# Redesigning an antibody Fv against a DUF2922 protein

The target was a DUF2922 domain-containing protein from Lacticaseibacillus.

Target (residues unprefixed below): MNNYVISLVYTNGANVKNTFRISGLTKEITEINALQALQQLPEIGGFVDATGEALFVNPIEADVTQTIKTIYKL

Starting Fv (heavy chain H:, light chain L:, each numbered sequentially): VH: QVQLVQSGAEVKKPGSSVKVSCEASGVSLNNFALSWVRQAPGQGLEWMGGIISVIDLANYAQKFQGRVTITADGLTSTVYMELSRLRSEDTAVYFCARIAPRDGPRRRAMDIWGQGTMVTVSA VL: DIQMTQSPSSLSASVGDRVTITCRASQSVSNYLNWYQQKPGKAPSLLIFSASTLQSGVPSRFSGSGSGTDFTLTISSLQPEDFATYYCQQTKRNPPTFGQGTKVEIK

Modelled complex:
């Protein structure tokens, strides 16, 4: 069973780093898909701090981690 | 050329749910974010939520949180919006719209729209 | 939420007239302001994004100006196909919000 975690890293308008993390994804996340997600997350909005300022303004990187669990039985 | 084609008009009873489809052609759903906007008869435009299909992530306007669900099926290039616990004030035309790519700070203009789906909620 | 207020709510004009529609935001939206045209029974169509940039295929008689809180859509010489409702939209902060619309009618 393959499991993916994607971390989308940004700075806000004050150049402070903020990361959006999605775990438990079962579909493959390719390089192209990770970069698409990085570009698109700010587009759907709603991710704001307590003052209403956007958390995800300047894209930095997308980190994808795949976990592979192999089970052997007798 | 990118097109968004929506499902047909619906008549629903109060308390029920409606699921409107929006099929994209000419481009993969992975390439853009998509919004849903509704318009009650004779009224203005109201944003309901959006989705980035590539990671199946939706975000909703607070007014609709808990009643709206936006999902995507990459195999059929179709996004769905489901609105539950319908009321007469949910009578509206529902549009899907592509969010145009940005060349810098988020501008989120909606450059391609579906034709709209009339949903009528009446007893 | 950022409130967008358009003025006027409606206007009557003749073919050839210069038409000006204003849009005011309750707080600064920088240049994150879009204009849409909607004809009866149709979906909105994008006219202007980023306050002043014409969408591809939009006639040059349409122009947008402004920044911050005050924005203007201008139609330099109204044509018969321009009788429609016009909406501004801010996209600086969530939720994106629309003005209430300005209906342009034939005199």
């Amino acid at each position: 069973m393959n499991n993916y975690v994607i971390s989308l890293v940004y700075t806000n308008g004050a150049n402070v780093k903020n990361t959006f993390r999605i775990s438990g994804l079962t579909k493959e996340i390719t390089e192209i898909n990770a970069l698409q997600a990085l570009q698109q997350l700010p587009e759907i909005g709603g991710f704001v701090d307590a003052t209403g300022e956007a958390l995800f303004v300047n894209p930095i990187e997308a980190d994808v981690t795949q976990t592979i669990k192999t089970i052997y039985k007798l | 050329q990118v097109q968004l084609v929506q499902s047909g008009a619906e008549v629903k009873k109060p308390g029920s749910s409606v699921k409107v489809s929006c099929e994209a052609s000419g481009v993969s759903l992975n390439n853009f974010a998509l919004s849903w906007v509704r318009q009650a008869p004779g009224q203005g435009l109201e944003w309901m939520g959006g989705i980035i299909s590539v990671i199946d992530l939706a975000n909703y306007a607070q007014k609709f949180q808990g009643r709206v669900t936006i999902t995507a099926d990459g195999l059929t290039s179709t996004v769905y919006m489901e609105l539950s616990r319908l009321r007469s004030e949910d009578t509206a035309v529902y549009f899907c719209a592509r969010i145009a790519p940005r060349d810098g700070p988020r501008r989120r203009a909606m450059d391609i729209w579906g034709q709209g789906t009339m949903v009528t909620v009446s007893a | 939420d950022i409130q967008m207020t358009q003025s006027p709510s409606s206007l009557s004009a003749s073919v050839g007239d210069r038409v000006t529609i204003t849009c005011r935001a309750s707080q600064s939206v920088s240049n994150y302001l879009n204009w849409y045209q909607q004809k009866p029974g149709k979906a909105p169509s994008l006219l202007i994004f980023s306050a002043s940039t014409l969408q591809s295929g939009v006639p040059s008689r349409f122009s947008g100006s402004g920044s911050g809180t005050d924005f203007t859509l201008t139609i330099s010489s109204l044509q018969p196909e321009d009788f429609a409702t016009y909406y501004c939209q801010q996209t600086k902060r969530n939720p994106p919000t629309f003005g209430q619309g300005t209906k342009v009618e034939i005199k």

All structures and outcomes here were computed, and none was checked by experiment.

## Design 1: H:R106Y and L:R93D

H:Arg106 in CDR-H3 had no stable contact, while L:Arg93 in CDR-L3 touched Gly52, hydrogen-bonded to the Thr51 backbone and formed a salt bridge with Glu53. The variant showed essentially unchanged predicted binding, so the starting Fv remained the incumbent.

H:Tyr106 reached Val57, but L:Asp93 put a negative charge beside Glu53, and H:Asp56 lost its salt bridge to Lys27. New packing may have offset poorer electrostatics.

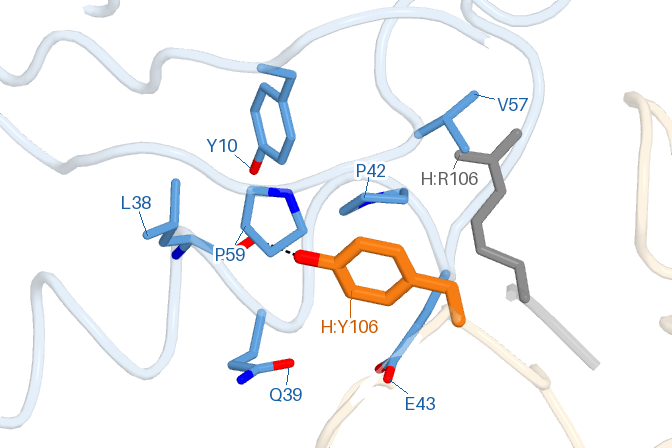
H:R106Y near Pro42, Glu43 and Val57, with the old side chain gray, the new one orange and target residues blue. Here and below, any dashes link polar atoms that lie close in one sampled model; a bond that most other predictions lack is treated as absent in the text.

## Design 2: H:A33Q and H:I99S

H:Ala33 in CDR-H1 grazed the target helix at Gln40, Glu43 and Ile44, and H:Ile99 in CDR-H3 rested against Glu43. These substitutions made for a far worse predicted binder.

The complex could not be modelled reliably, so contacts offered no explanation. Glutamine may have crowded the helix while serine removed nonpolar support.

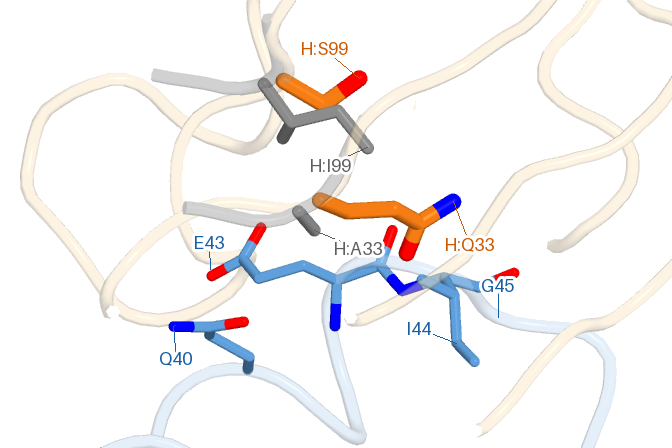
H:A33Q and H:I99S, overlaid on the earlier pose beside Gln40, Glu43 and Ile44.

## Design 3: H:A33L and H:V54P

H:Ala33 lay lightly against the helix, while H:Val54 in CDR-H2 contacted Asn33, Gln36 and Ala37 and hydrogen-bonded through its backbone to Lys27. Assessed against the target, the variant lost predicted affinity.

H:Leu33 met Gln40 and Glu43, and H:Pro54 kept the backbone bond but traded Ala37 for Gln40. H:Ile52 gained Ala37, but H:Asp56 lost its salt bridge and H:Leu57 left Ile44. Either leucine's bulk or proline's rigidity could have displaced CDR-H2.

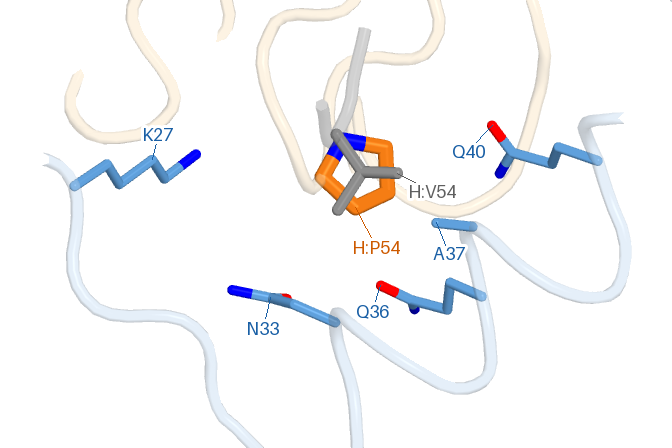
H:V54P among Lys27, Asn33, Gln36, Ala37 and Gln40.

## Design 4: H:A33P and H:R102G

H:Ala33 only skimmed the helix, and H:Arg102 in CDR-H3 leaned on Glu43. I'd call this pair a predicted winner for binding, and it became the incumbent.

H:Pro33 settled against Gln40 and the H:Gly102 backbone hydrogen-bonded to Gln39, although H:Leu57 lost Ile44 and H:Asn59 lost its bond to the Gly45 backbone. Compact proline may have fitted where glutamine and leucine were too long, and glycine may have let its loop approach the helix. Neither was tested alone.

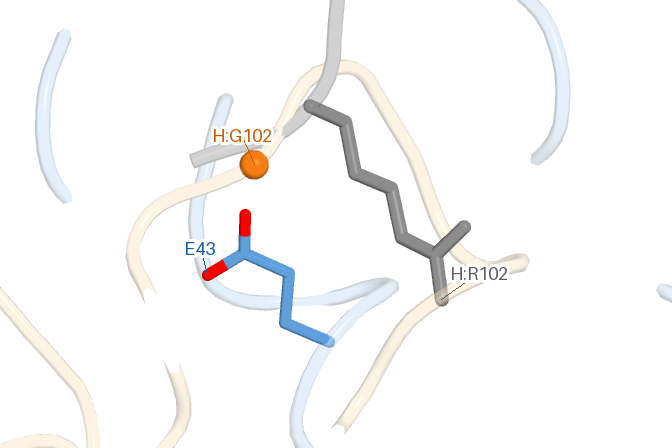
H:R102G beside Glu43.

## Design 5: H:N30D and H:L57K

H:Asn30 in CDR-H1 hydrogen-bonded through its backbone to Gln40, and H:Leu57 in CDR-H2 touched Phe20 on a target strand. Relative to the incumbent, the pair was predicted to disfavor complex formation.

H:Asp30 kept its bond and paired with Lys27, but H:Ser53, H:Val54 and H:Asp56 all lost their bonds to that lysine, suggesting competition for it. H:Lys57 lay against Phe20 and Phe47, probably a poor setting for a charge.

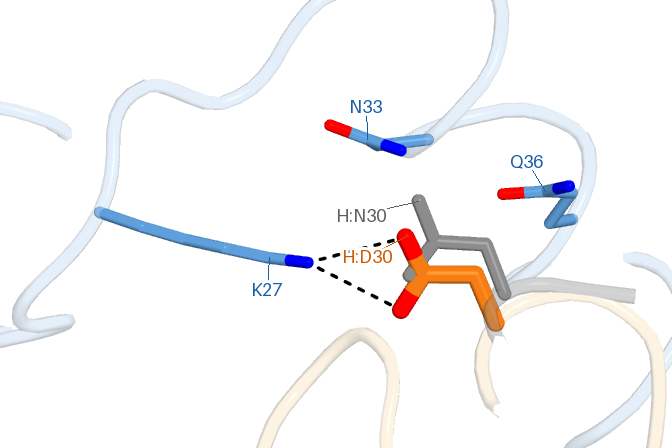
H:N30D near Lys27, Asn33 and Gln36.

## Design 6: H:N31D and H:L57K

H:Asn31 in CDR-H1 hydrogen-bonded to Gln36, and H:Leu57 sat against Phe20. This variant showed reduced predicted binding.

H:Asp31 retained Gln36 and added a backbone bond to Gln40, while H:Lys57 again met Phe20 and Phe47. Shared with design 5, the lysine was the likelier liability, since aromatic packing may not repay the cost of stripping water from a charge.

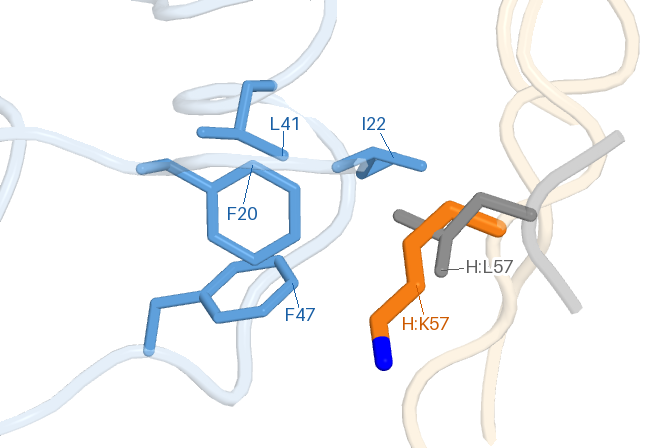
H:L57K near Phe20, Ile22, Leu41 and Phe47.

## Design 7: H:F32I and H:R108Y

H:Phe32 in CDR-H1 brushed Gln40. H:Arg108 in CDR-H3 contacted Glu43 and Gly45 and hydrogen-bonded to the Glu43 and Ile44 backbones. Against the target, the substitutions made for a much poorer predicted binder.

H:Ile32 stayed marginal, while H:Tyr108 spread from Pro42 to Gly45 and bonded to the Pro42 backbone. H:Asn59 also gained Gly45 and Phe47. The added contacts did not explain the drop. Arginine's charge may have suited the helix end, or H:Phe32 may have braced its own loop.

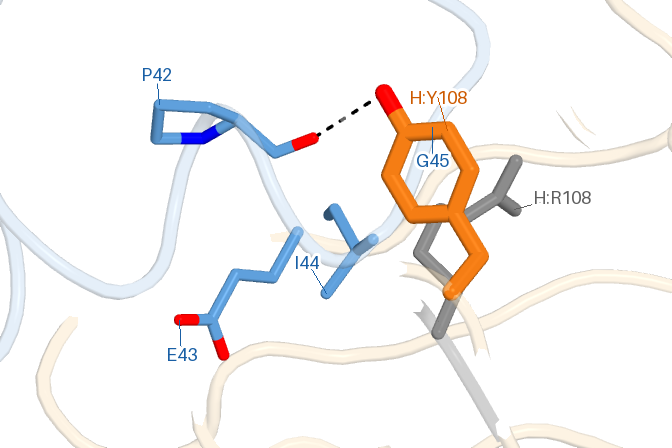
H:R108Y beside Pro42, Glu43, Ile44 and Gly45.

## Design 8: H:N31D and H:P101V

H:Asn31 bonded to Gln36, and H:Pro101 in CDR-H3 scarcely reached Glu43. Evaluated against the target, the variant gained predicted affinity and became the incumbent.

H:Asp31 again added a backbone bond to Gln40, H:Val101 packed against Gln39, and H:Asn59 bonded to the Ile44 backbone. Valine's small branched side chain plausibly improved the fit along the helix, though its share of the gain was not isolated.

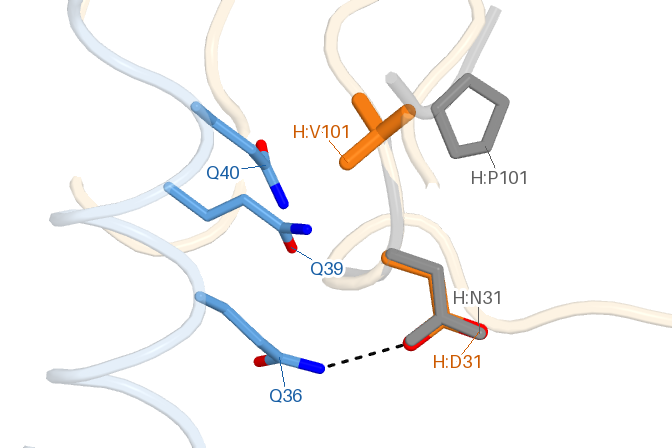
H:N31D and H:P101V with Gln36, Gln39 and Gln40.

## Design 9: H:I52G and H:V54T

In CDR-H2, H:Ile52 nestled against Gln40, Leu41 and Ile44, while H:Val54 touched Asn33 and Ala37 and bonded to Lys27. I'd call this pair a heavy loser for predicted binding.

No dependable binding arrangement emerged. Glycine probably left a hole in the hydrophobic contact, and threonine's polarity may have added to the cost.

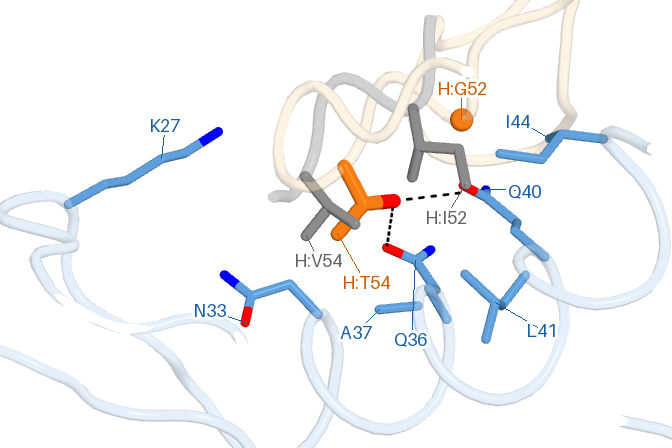
H:I52G and H:V54T near Lys27, Ala37, Gln40, Leu41 and Ile44.

## Design 10: H:I99P and L:R93Q

H:Ile99 now only grazed Glu43, and L:Arg93 lay against Gly52 and bonded to its backbone. Compared with the incumbent, the pair was predicted to strongly disfavor complex formation.

H:Pro99 made no lasting contact, and L:Gln93 kept only the packing. H:Arg107 gained a salt bridge to Glu43 and a bond to Val57, but H:Asn59 and L:Asn94 lost their bonds to the Ile44 backbone. Together with design 2, this suggested that H:Ile99 helped shape CDR-H3.

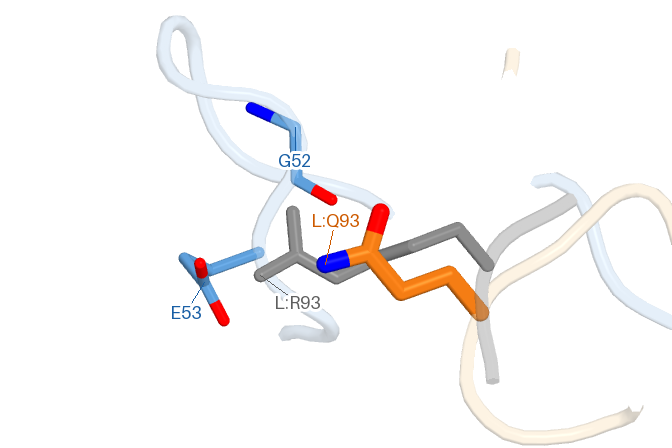
L:R93Q beside Gly52 and Glu53, with the old binder overlaid on the new pose.

## Design 11: H:V101T and H:R108F

H:Val101 rested on Gln39, while H:Arg108 touched Glu43 and now bonded to the Pro42 backbone. The variant showed weaker predicted binding.

H:Thr101 shifted to Gln40, and H:Phe108 met Ile44 with a side chain unable to replace arginine's hydrogen bond. H:Asn59 and L:Asn94 also released the Ile44 backbone. The new packing probably could not make up for these lost polar contacts.

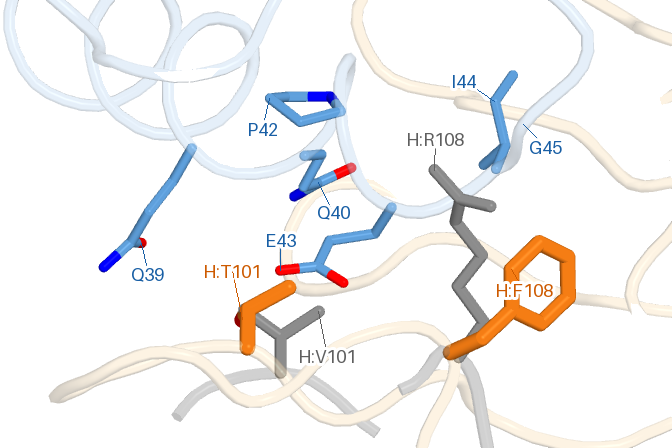
H:V101T and H:R108F near Gln39, Gln40, Pro42, Glu43 and Ile44.

## Design 12: H:V101E and H:R108K

The same positions changed again: H:Val101, against Gln39, and H:Arg108, against Pro42 and Glu43. This combination made for a far worse binder in the predictions.

H:Glu101 hardly reached Gln39, and H:Lys108 stayed on Glu43 without bonding to Pro42. Glu43 may have repelled the new glutamate, and lysine may have lacked the reach and hydrogen-bonding geometry of arginine.

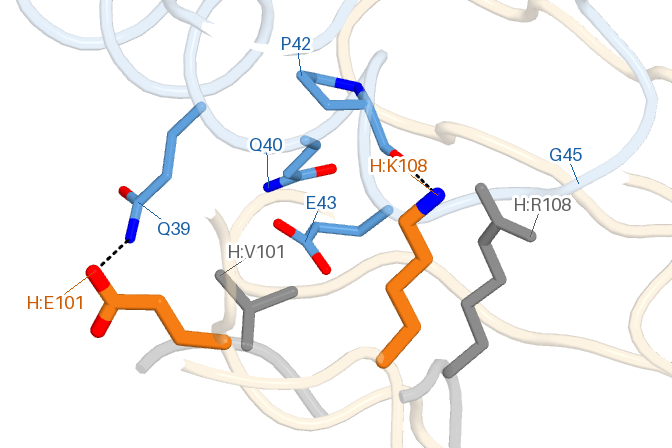
H:V101E and H:R108K near Gln39, Pro42 and Glu43.

## Design 13: H:V54R and H:D56T

H:Val54 fitted against Asn33 and Ala37, and its backbone held Lys27 alongside the H:Asp56 salt bridge. Judged against the target, the variant suffered a large loss in predicted affinity.

Its placement was too uncertain to read contacts from. Adding a bulky cation while removing an anion would be expected to crowd the helix and repel Lys27.

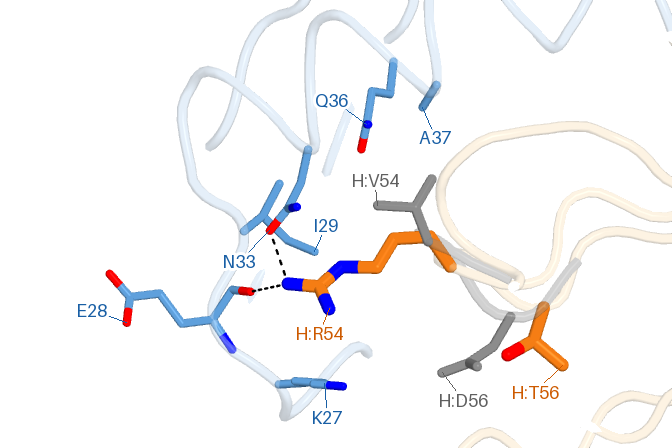
H:V54R and H:D56T near Lys27, Asn33 and Ala37.

## Design 14: H:V54T and L:N94E

H:Val54 engaged Lys27, Asn33 and Ala37, while L:Asn94 in CDR-L3 lay over Gly45 and Gly46 and bonded to the Ile44 backbone. I'd call these substitutions a predicted loser for binding.

H:Thr54 made only glancing contacts, and neighboring H:Ser53 lost Lys27. L:Glu94 bonded to the Gly46 backbone instead, while H:Asn59 lost its Ile44 bond and L:Arg93 its Gly52 packing, despite gains at H:Leu57 and H:Arg108. Swapping a valine methyl for a hydroxyl may have loosened CDR-H2, consistent with design 9.

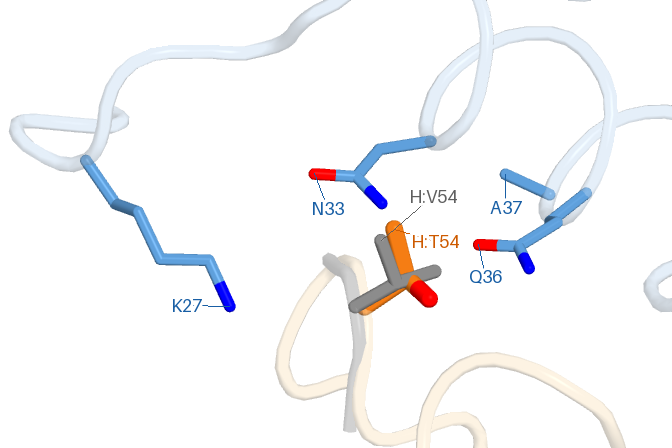
H:V54T among Lys27, Asn33, Gln36 and Ala37.

## Design 15: H:P33A and H:S53T

H:Pro33 sat against Gln40 and Ile44, and H:Ser53 in CDR-H2 bonded through its backbone to Lys27. Relative to the incumbent, modelled complex formation was much less favorable.

H:Ala33 merely brushed the helix, H:Thr53 had no persistent contact, and H:Asn59 lost its Ile44 bond. The reversion probably sacrificed packing, and threonine's branching may have distorted the loop that held Lys27.

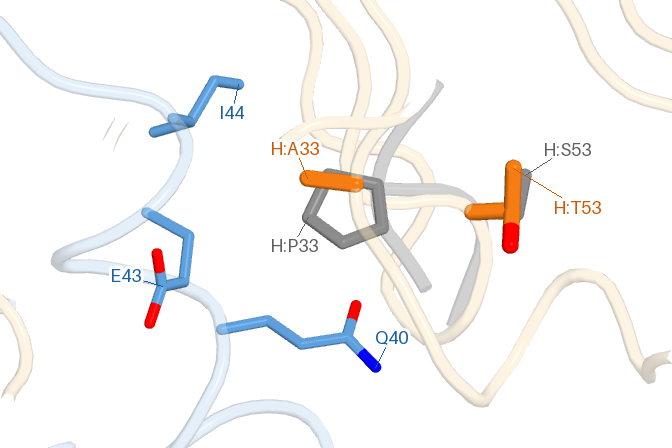
H:P33A and H:S53T with Gln40, Glu43 and Ile44.

## What the predictions favored

Design 8 was the best overall, carrying H:N31D, H:A33P, H:P101V and H:R102G. Its interface was confidently modelled, and its predicted binding was far better than that of the starting Fv.

Final sequence: VH: QVQLVQSGAEVKKPGSSVKVSCEASGVSLNDFPLSWVRQAPGQGLEWMGGIISVIDLANYAQKFQGRVTITADGLTSTVYMELSRLRSEDTAVYFCARIAVGDGPRRRAMDIWGQGTMVTVSA VL: DIQMTQSPSSLSASVGDRVTITCRASQSVSNYLNWYQQKPGKAPSLLIFSASTLQSGVPSRFSGSGSGTDFTLTISSLQPEDFATYYCQQTKRNPPTFGQGTKVEIK

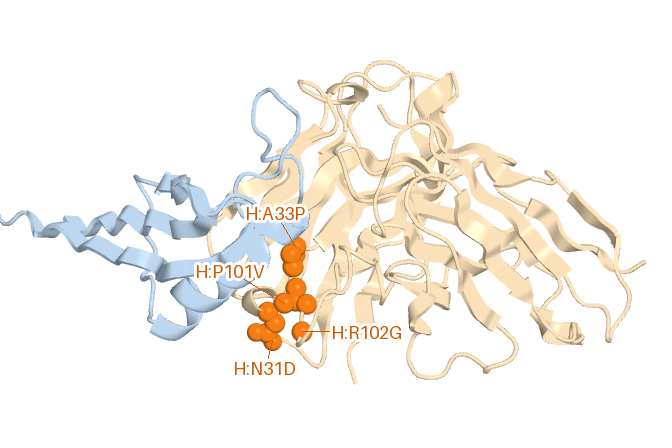
The final complex, with the target pale blue, the binder pale orange and the substituted side chains as orange spheres.

The predictions favored a hydrophobic CDR-H2, with H:Ile52, H:Val54, H:Ile55 and H:Leu57 covering Ala37, Leu41 and Ile44 on the helical face and Phe20 and Ile22 on the strand. Beside this patch, H:Asp56 and the backbones of H:Ser53 and H:Val54 held Lys27.

Along the helix, the preferred combination was compact: H:Pro33 and H:Val101 for packing, glycine at H:102, and hydrogen bonds from H:Asn30 and H:Asp31 to Gln40, with H:Asp31 also reaching Gln36. The exposed backbone at the helix end and in the following loop suited hydrogen-bond donors, namely H:Arg108, H:Asn59, L:Arg93 and L:Asn94.

Because substitutions came in pairs, individual preferences remained inferences. The predictions argued against long side chains at H:33, lysine at H:57, an acid at H:30 competing for Lys27, polar replacements for H:Val101, and giving up H:Ile52, H:Val54, H:Ile99 or H:Arg108.